Client: The site on this DRTGG domain-containing protein mixes glutamates, asparagines and a lysine with patches of hydrophobic surface. How does an antibody Fv satisfy such varied chemistry?

Target sequence: MKIEEIAGILNAEILTDFSNEDTDIVYGFASDLMSDVLAYANNESLLVTGLNNMQVIRTAEMMDMSTVLFVRGKRPGKDLLDLASENSVTVLATNYTMFKTCGLLVLNGMKGIESNE

Starting Fv: VH: EVQLLESGGGLVQPGGSLRLSCAASGFTFSIFEMSWVRQAPGKGLEWVSSIDDDGGNTYYADSVKGRFTISRDNSKNTLYLQMNSLRAEDTAVYYCARQPGNIPFSEEDGEVWGQGTTVTVSS VL: QAVLTQPASLSASPGASASLTCTLRSGKRIGAHQVYWYQQKPGSPPQYLLRYQTDSYKQQGSGVPSRFSGSKDASANAGILLISGLQSEDEADYYCMIEFMNIEVFGGGTKLTVL

Computed backbone of the complex, before any changes:
Amino acid sequence: MKIEEIAGILNAEILTDFSNEDTDIVYGFASDLMSDVLAYANNESLLVTGLNNMQVIRTAEMMDMSTVLFVRGKRPGKDLLDLASENSVTVLATNYTMFKTCGLLVLNGMKGIESNE
Amino acid sequence: EVQLLESGGGLVQPGGSLRLSCAASGFTFSIFEMSWVRQAPGKGLEWVSSIDDDGGNTYYADSVKGRFTISRDNSKNTLYLQMNSLRAEDTAVYYCARQPGNIPFSEEDGEVWGQGTTVTVSS
Amino acid sequence: QAVLTQPASLSASPGASASLTCTLRSGKRIGAHQVYWYQQKPGSPPQYLLRYQTDSYKQQGSGVPSRFSGSKDASANAGILLISGLQSEDEADYYCMIEFMNIEVFGGGTKLTVL
Repeated sequence: MKIEEIAGILNAEILTDFSNEDTDIVYGFASDLMSDVLAYANNESLLVTGLNNMQVIRTAEMMDMSTVLFVRGKRPGKDLLDLASENSVTVLATNYTMFKTCGLLVLNGMKGIESNE
Repeated sequence: EVQLLESGGGLVQPGGSLRLSCAASGFTFSIFEMSWVRQAPGKGLEWVSSIDDDGGNTYYADSVKGRFTISRDNSKNTLYLQMNSLRAEDTAVYYCARQPGNIPFSEEDGEVWGQGTTVTVSS
Repeated sequence: QAVLTQPASLSASPGASASLTCTLRSGKRIGAHQVYWYQQKPGSPPQYLLRYQTDSYKQQGSGVPSRFSGSKDASANAGILLISGLQSEDEADYYCMIEFMNIEVFGGGTKLTVL
């Protein structure tokens, strides 16, 4: 799914500039626990979270993830958005809950990450 | 058959109140988000308010915020709009609308509109 | 505050095609929004026609003929409703709408005349 397609499906706002509107995001990973993101996600994943914290952008940077989606109307502040822009991380926000967001993404072809354990 | 039927419109003086109702039938009301949309005489469509499926989140146009309250009773398959502090510019036909369902491939889960109920705010 | 602009009127001949535009202003990109289309005949409520995000994520309204279709023109930042094979009963007002952050924004409407 492309970033604008995700935004339209989730009725979301794109909160940062983004340079690659043709990037196809195939995987999603949803968690409020950044240690799970570090352990199980990959750089091809959309990070879906309700955690409104600078740690989310730090985690995305460490994982080389390009895109973060905040759920439940969690609108990040200017400092977070500035950090995201500095690290070329695209940020979206939706008012939808985590479950509805993940459900719509999967129905539209986004894949989950399978555990190797 | 999916149906939405609005009621409760009428003539009211400025500053007055009305309560609109929208009776739903032919579908599972409790899983759909709902909206109120109005149309002033000779004018276009204007969104008024929306409510999620369980009533936990509500949204309002700036022009009605603080004066109107959307609500629903899923046990009665009914949507409501409480309109207080009415003004002349609130004069319109008010439509109840069922927002599209989560499955975009089914025509049956498309958007549905009622017939409308007329509100006239006049001295 | 998003604004959707539609031409006030449009005329086309029976059997021809009409292309109705819905232009998004205020710095938002049409590619990021589902575009909804409605038909309204005099004295009647609006009827849902279709919604369009992409060719793979769209929905036709119940009973709406396939000669009605949606698309987007990214260079014009606009949603498009195409009506092919125009019939006299297609004469109506047509509204577009987008939703963002659970706020609905309607265009001003286009009166389509079939001559």

Consultant: We can compare mutants with the best design so far, called the reference. All structures and effects here are computed, not measured. HC and LC mark the antibody's heavy and light chains, and numbering is sequential along each chain.

Client: What is the net effect of LC p.Arg29Gln?

Consultant: A predicted loss in binding. In CDR-L1, the arginine forms salt bridges with target Glu4 and Glu21. The mutant has no reliable pose, but losing that positive charge is the likely cost.

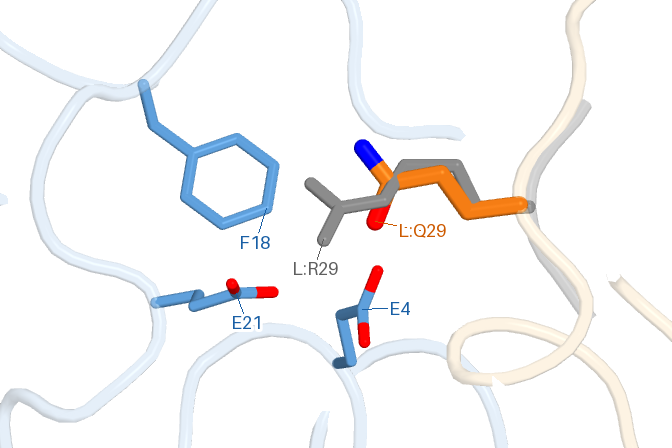
LC p.Arg29Gln is laid onto the reference pose near target Glu4, Phe18 and Glu21, with the old side chain gray, the new orange and target residues blue. Only one of the repeated predictions is pictured each time, with dashes for its possible hydrogen bonds; the text counts only contacts that most of the models share.

Client: True or false: LC p.Gly31Glu changes predicted binding very little.

Consultant: False; it deteriorates. This CDR-L1 glycine grazes target Glu4 and Glu5. The mutant's placement is uncertain, but another carboxylate would probably be crowded and repelled there.

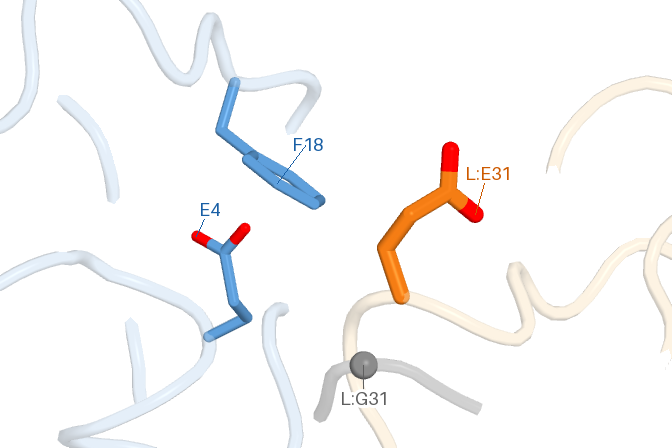
LC p.Gly31Glu is shown with target Glu4 and Phe18.

Client: True or false: LC p.Tyr57Glu strengthens predicted binding.

Consultant: False; it gets far weaker. The CDR-L2 tyrosine rests against target Ile9 and Asn108, both in helices. No dependable pose emerges with glutamate, which is presumably a poor substitute for a broad ring against a hydrophobic side chain.

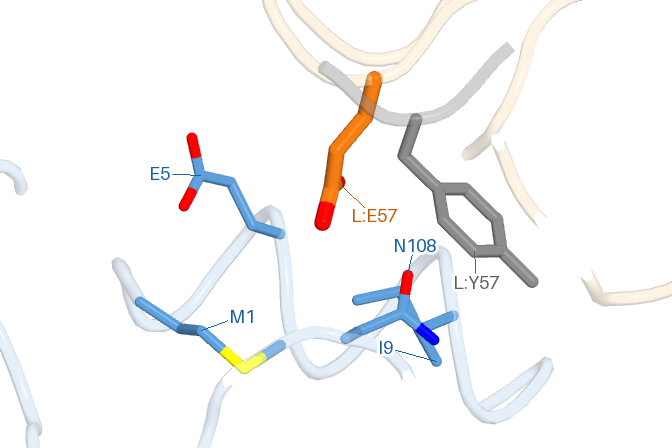
LC p.Tyr57Glu is shown with target Glu5, Ile9 and Asn108.

Client: Tell me if LC p.Arg29Tyr compromises binding.

Consultant: Yes, predicted binding is compromised, and the pose is unresolved. Neither glutamine nor tyrosine replaces the arginine, suggesting that target Glu4 and Glu21 need a positive partner more than hydrogen bonding or bulk.

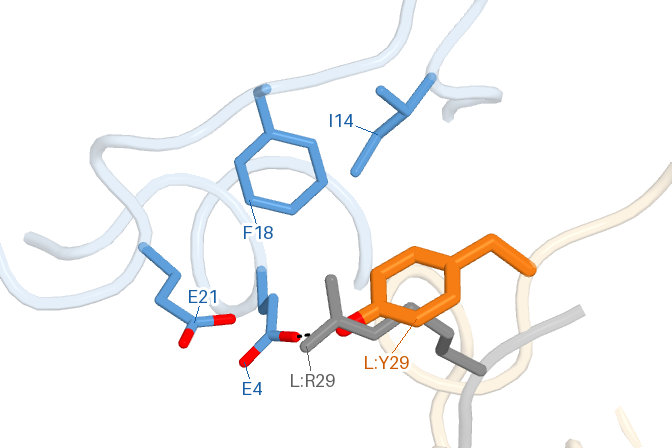
LC p.Arg29Tyr is shown with target Glu4, Ile14, Phe18 and Glu21.

Client: Tell me plainly whether HC p.Asn102Gln + LC p.Tyr57His helps or harms.

Consultant: Neither, really, in the prediction, so the start remains the reference. Histidine keeps a ring against target Ile9 and hydrogen-bonds to Asn108. In CDR-H3, the asparagine only brushes target Lys100 and Leu104, whereas glutamine packs against Leu104. Extra contacts from HC Ile103 and LC Met101 bring no net benefit.

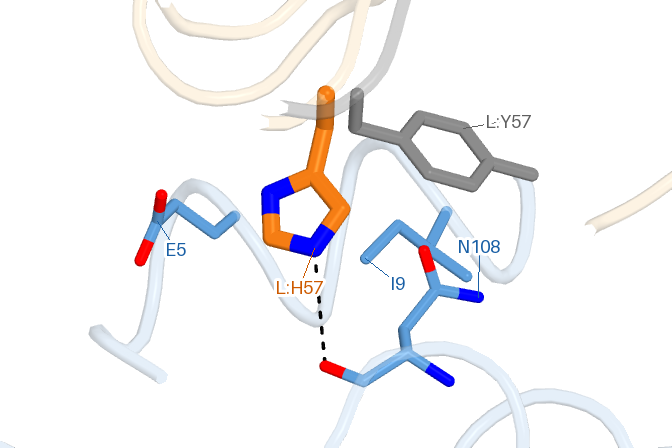
LC p.Tyr57His is shown with target Glu5, Ile9 and Asn108.

Client: What is the net effect of LC p.Met101Asn?

Consultant: A net loss in modelled binding. This CDR-L3 methionine lies against target Glu13 and makes a backbone hydrogen bond to Asn95. The mutant cannot be placed reliably; shorter, polar asparagine probably covers less of that surface.

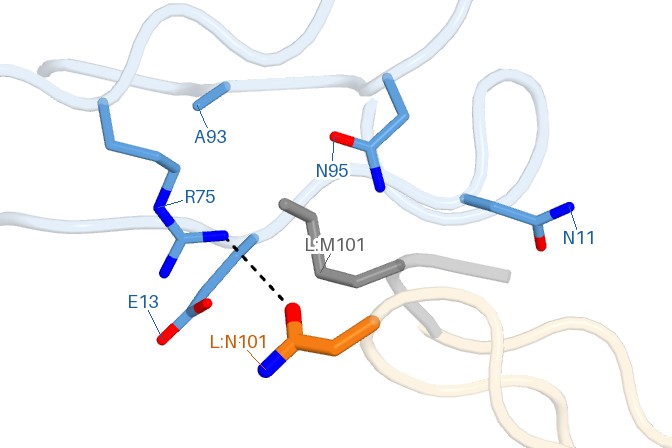
LC p.Met101Asn is shown with target Asn11, Glu13, Ala93 and Asn95.

Client: True or false: LC p.Asn102Arg hardly changes binding.

Consultant: False; predicted binding deteriorates sharply. The CDR-L3 asparagine hydrogen-bonds to target loop residue Asn95. Arginine gives no trustworthy pose and may be too long for that close pairing, so positive charge does not suit every position.

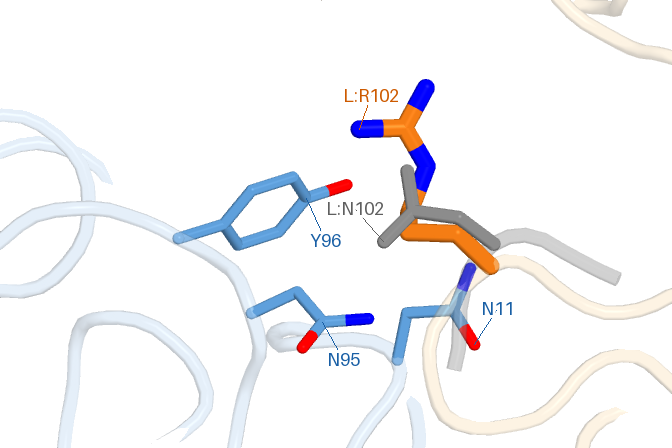
LC p.Asn102Arg is shown with target Asn11, Asn95 and Tyr96.

Client: True or false: LC p.Phe100Gln strengthens binding.

Consultant: True, predicted binding improves, and this mutant becomes the reference. The CDR-L3 phenylalanine has no persistent target contact, whereas glutamine packs against target Glu13. Neighboring LC Met101 also gains contacts with target Ala12, Ala93 and Thr94, suggesting that a polar side chain lets the loop settle better.

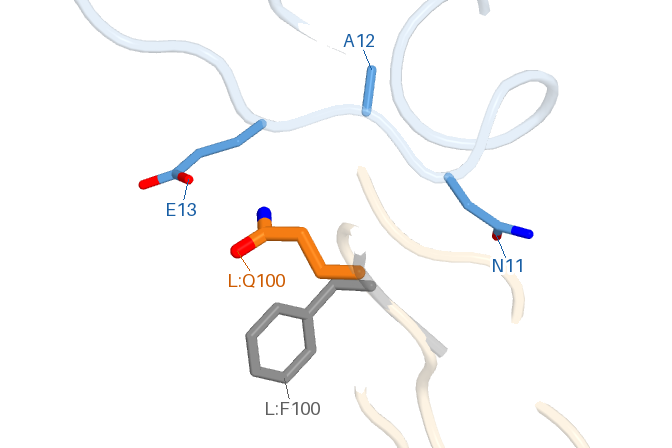
LC p.Phe100Gln is shown with target Asn11, Ala12 and Glu13.

Client: Does LC p.Gln100Glu compromise binding?

Consultant: No, predicted binding is intact but no better, so glutamine stays. Glutamate still lies against target Glu13, bringing like charges together. A new salt bridge from LC Lys28 to that same target residue may offset the repulsion.

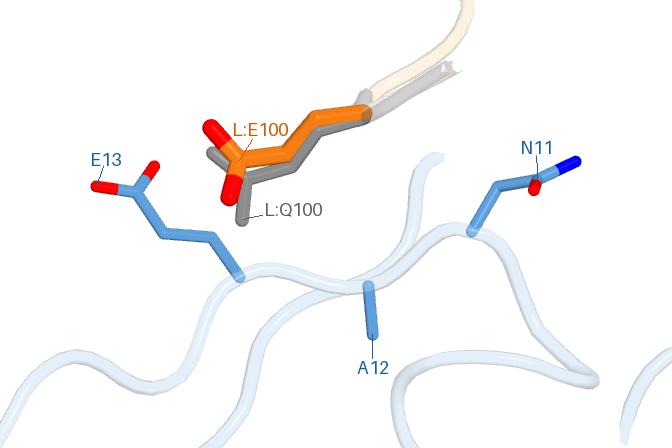
LC p.Gln100Glu is shown with target Asn11, Ala12 and Glu13.

Client: Does HC p.Asn102Ser + LC p.Ala32Tyr help or harm?

Consultant: It harms predicted binding. In the current reference, HC Asn102 hydrogen-bonds to target Lys100; serine trades that for packing against Leu104. In CDR-L1, tyrosine keeps alanine's contact with target Glu4, reaches Ile14 and hydrogen-bonds to Glu21, but loses the backbone-to-backbone hydrogen bond with Gly8. LC Ser56 gains a hydrogen bond to target Glu5, while LC Arg29 stops packing against Glu4. The losses may outweigh the gains, though neither mutation can be blamed alone.

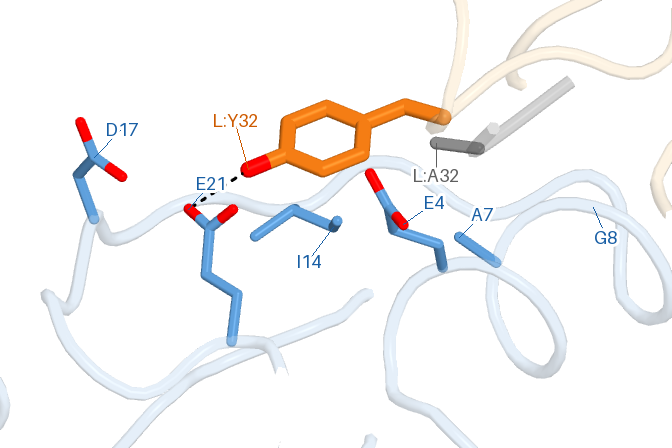
LC p.Ala32Tyr is shown with target Glu4, Gly8, Ile14 and Glu21.

Client: What is the net effect of HC p.Asn102Pro + LC p.Glu99Asn?

Consultant: A predicted gain in binding, and both enter the reference. Proline gives up the hydrogen bond to target Lys100 and only skims that residue, Tyr96 and Leu104. In CDR-L3, asparagine contacts target Asn11 as glutamate does, while LC Met101 loses its contact with target Glu13. These contacts do not explain the gain. Proline might stiffen CDR-H3, or removing a negative charge might suit this acidic site.

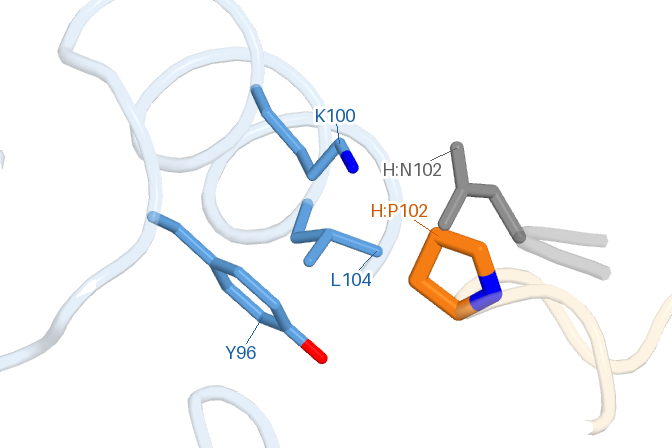
HC p.Asn102Pro is shown with target Tyr96, Lys100 and Leu104.

Client: True or false: LC p.Asn99Gln changes binding very little.

Consultant: False; computed binding deteriorates. Packing against target Asn11 becomes a hydrogen bond, and LC Met101 regains target Glu13, so the contacts offer no clear reason. The longer side chain may fit less comfortably.

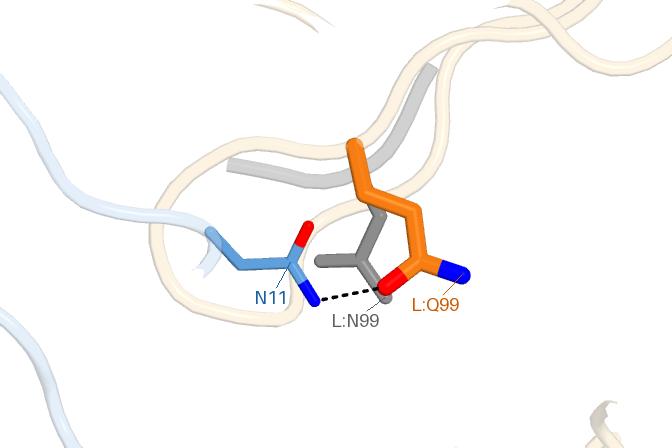
LC p.Asn99Gln is shown with target Asn11.

Client: True or false: LC p.His33Leu + LC p.Met101Trp strengthens binding.

Consultant: False; predicted binding gets far weaker, with no credible pose. The CDR-L1 histidine only grazes target Gly8, but the methionine lies along target Ala93, Thr94 and Asn95, with backbone hydrogen bonds to Asn11 and Asn95. Bulky tryptophan could disrupt that fit, although leucine may contribute too.

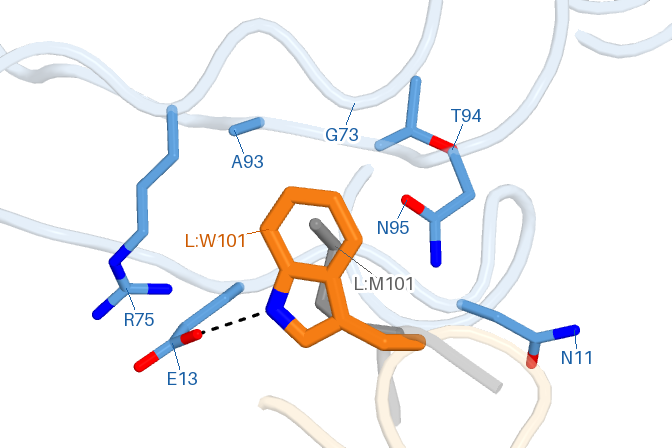
LC p.Met101Trp is shown with target Asn11, Glu13, Ala93, Thr94 and Asn95.

Client: Tell me if LC p.Gln53Leu compromises binding.

Consultant: It doesn't; it strengthens predicted binding and joins the reference. The CDR-L2 glutamine hydrogen-bonds to the backbone of target Glu4 and touches Gly8. Leucine forgoes that bond and packs against target Glu5 and Gly8. Glycine leaves the helix surface open, which probably suits a nonpolar cover. Elsewhere, HC Glu33 hydrogen-bonds to target Tyr96, LC Lys28 pairs with target Glu13, and LC Met101 shifts packing from target Asn95 to Glu13.

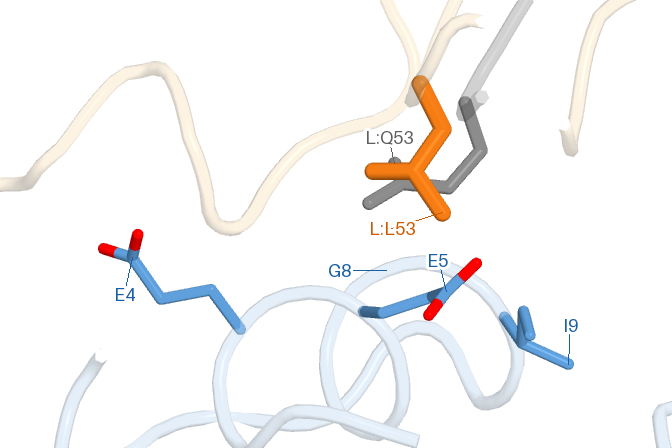
LC p.Gln53Leu is shown with target Glu4, Glu5, Gly8 and Ile9.

Client: Plainly, does HC p.Gly55Leu + LC p.Tyr57Phe help or harm?

Consultant: It helps predicted binding, and both are kept. Phenylalanine preserves the contacts with target Ile9 and Asn108, so the hydroxyl seems dispensable. Neither residue at HC 55, in CDR-H2, touches the target consistently. HC Ile103, LC Leu53 and LC Met101 gain packing against target Leu104, Ile9 and Asn95, respectively. Meanwhile, HC Glu33 loses its bonds to target Tyr96 and Lys100, and LC Lys28 loses its salt bridge. Better packing may compensate, but the credit cannot be divided between the mutations.

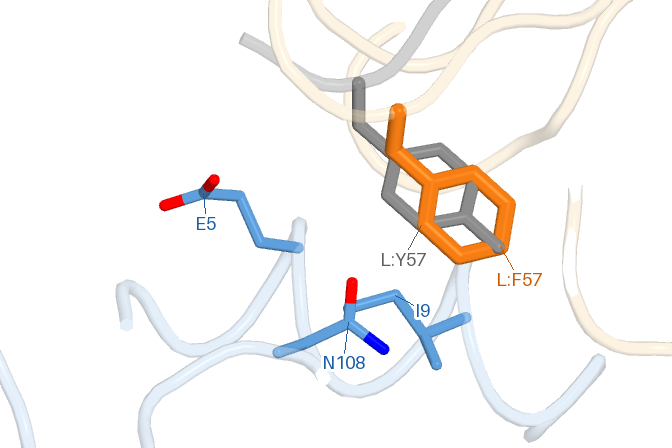
LC p.Tyr57Phe is shown with target Glu5, Ile9 and Asn108.

Client: Which design ranks best overall?

Consultant: That last mutant, which is predicted to bind far better than the start. It carries HC p.Gly55Leu + HC p.Asn102Pro + LC p.Gln53Leu + LC p.Tyr57Phe + LC p.Glu99Asn + LC p.Phe100Gln.

Final Fv: VH: EVQLLESGGGLVQPGGSLRLSCAASGFTFSIFEMSWVRQAPGKGLEWVSSIDDDLGNTYYADSVKGRFTISRDNSKNTLYLQMNSLRAEDTAVYYCARQPGPIPFSEEDGEVWGQGTTVTVSS VL: QAVLTQPASLSASPGASASLTCTLRSGKRIGAHQVYWYQQKPGSPPQYLLRYLTDSFKQQGSGVPSRFSGSKDASANAGILLISGLQSEDEADYYCMINQMNIEVFGGGTKLTVL

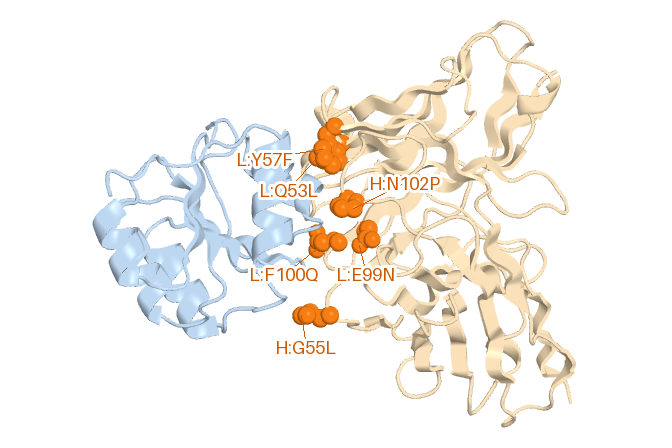
The final complex shows the target in pale blue and the antibody in pale orange, with side chains that differ from the start as orange spheres.

Client: So what does this target want from a binder?

Consultant: The predictions favor an interface carried mostly by the light chain. LC Arg29 supplies positive charge to target Glu4 and Glu21, and small LC Ala32 bonds to the backbone of target Gly8. Nonpolar LC Leu53 and a ring at LC 57 cover target Gly8, Ile9 and Asn108.

In CDR-L3, they favor short amides at LC 99 and 102, a polar side chain at LC 100, and flexible LC Met101 along target Ala93 to Asn95. HC Pro102 and Ile103 add hydrophobic contact around target Leu104, while HC Asp53 pairs with target Lys100.

They argue against neutralizing LC 29, placing glutamate at LC 31 or 57, shortening LC 101 to asparagine, or lengthening the asparagines at LC 99 and 102. Large aromatics at LC 32 and 101 also look risky, though that evidence comes only from paired mutations.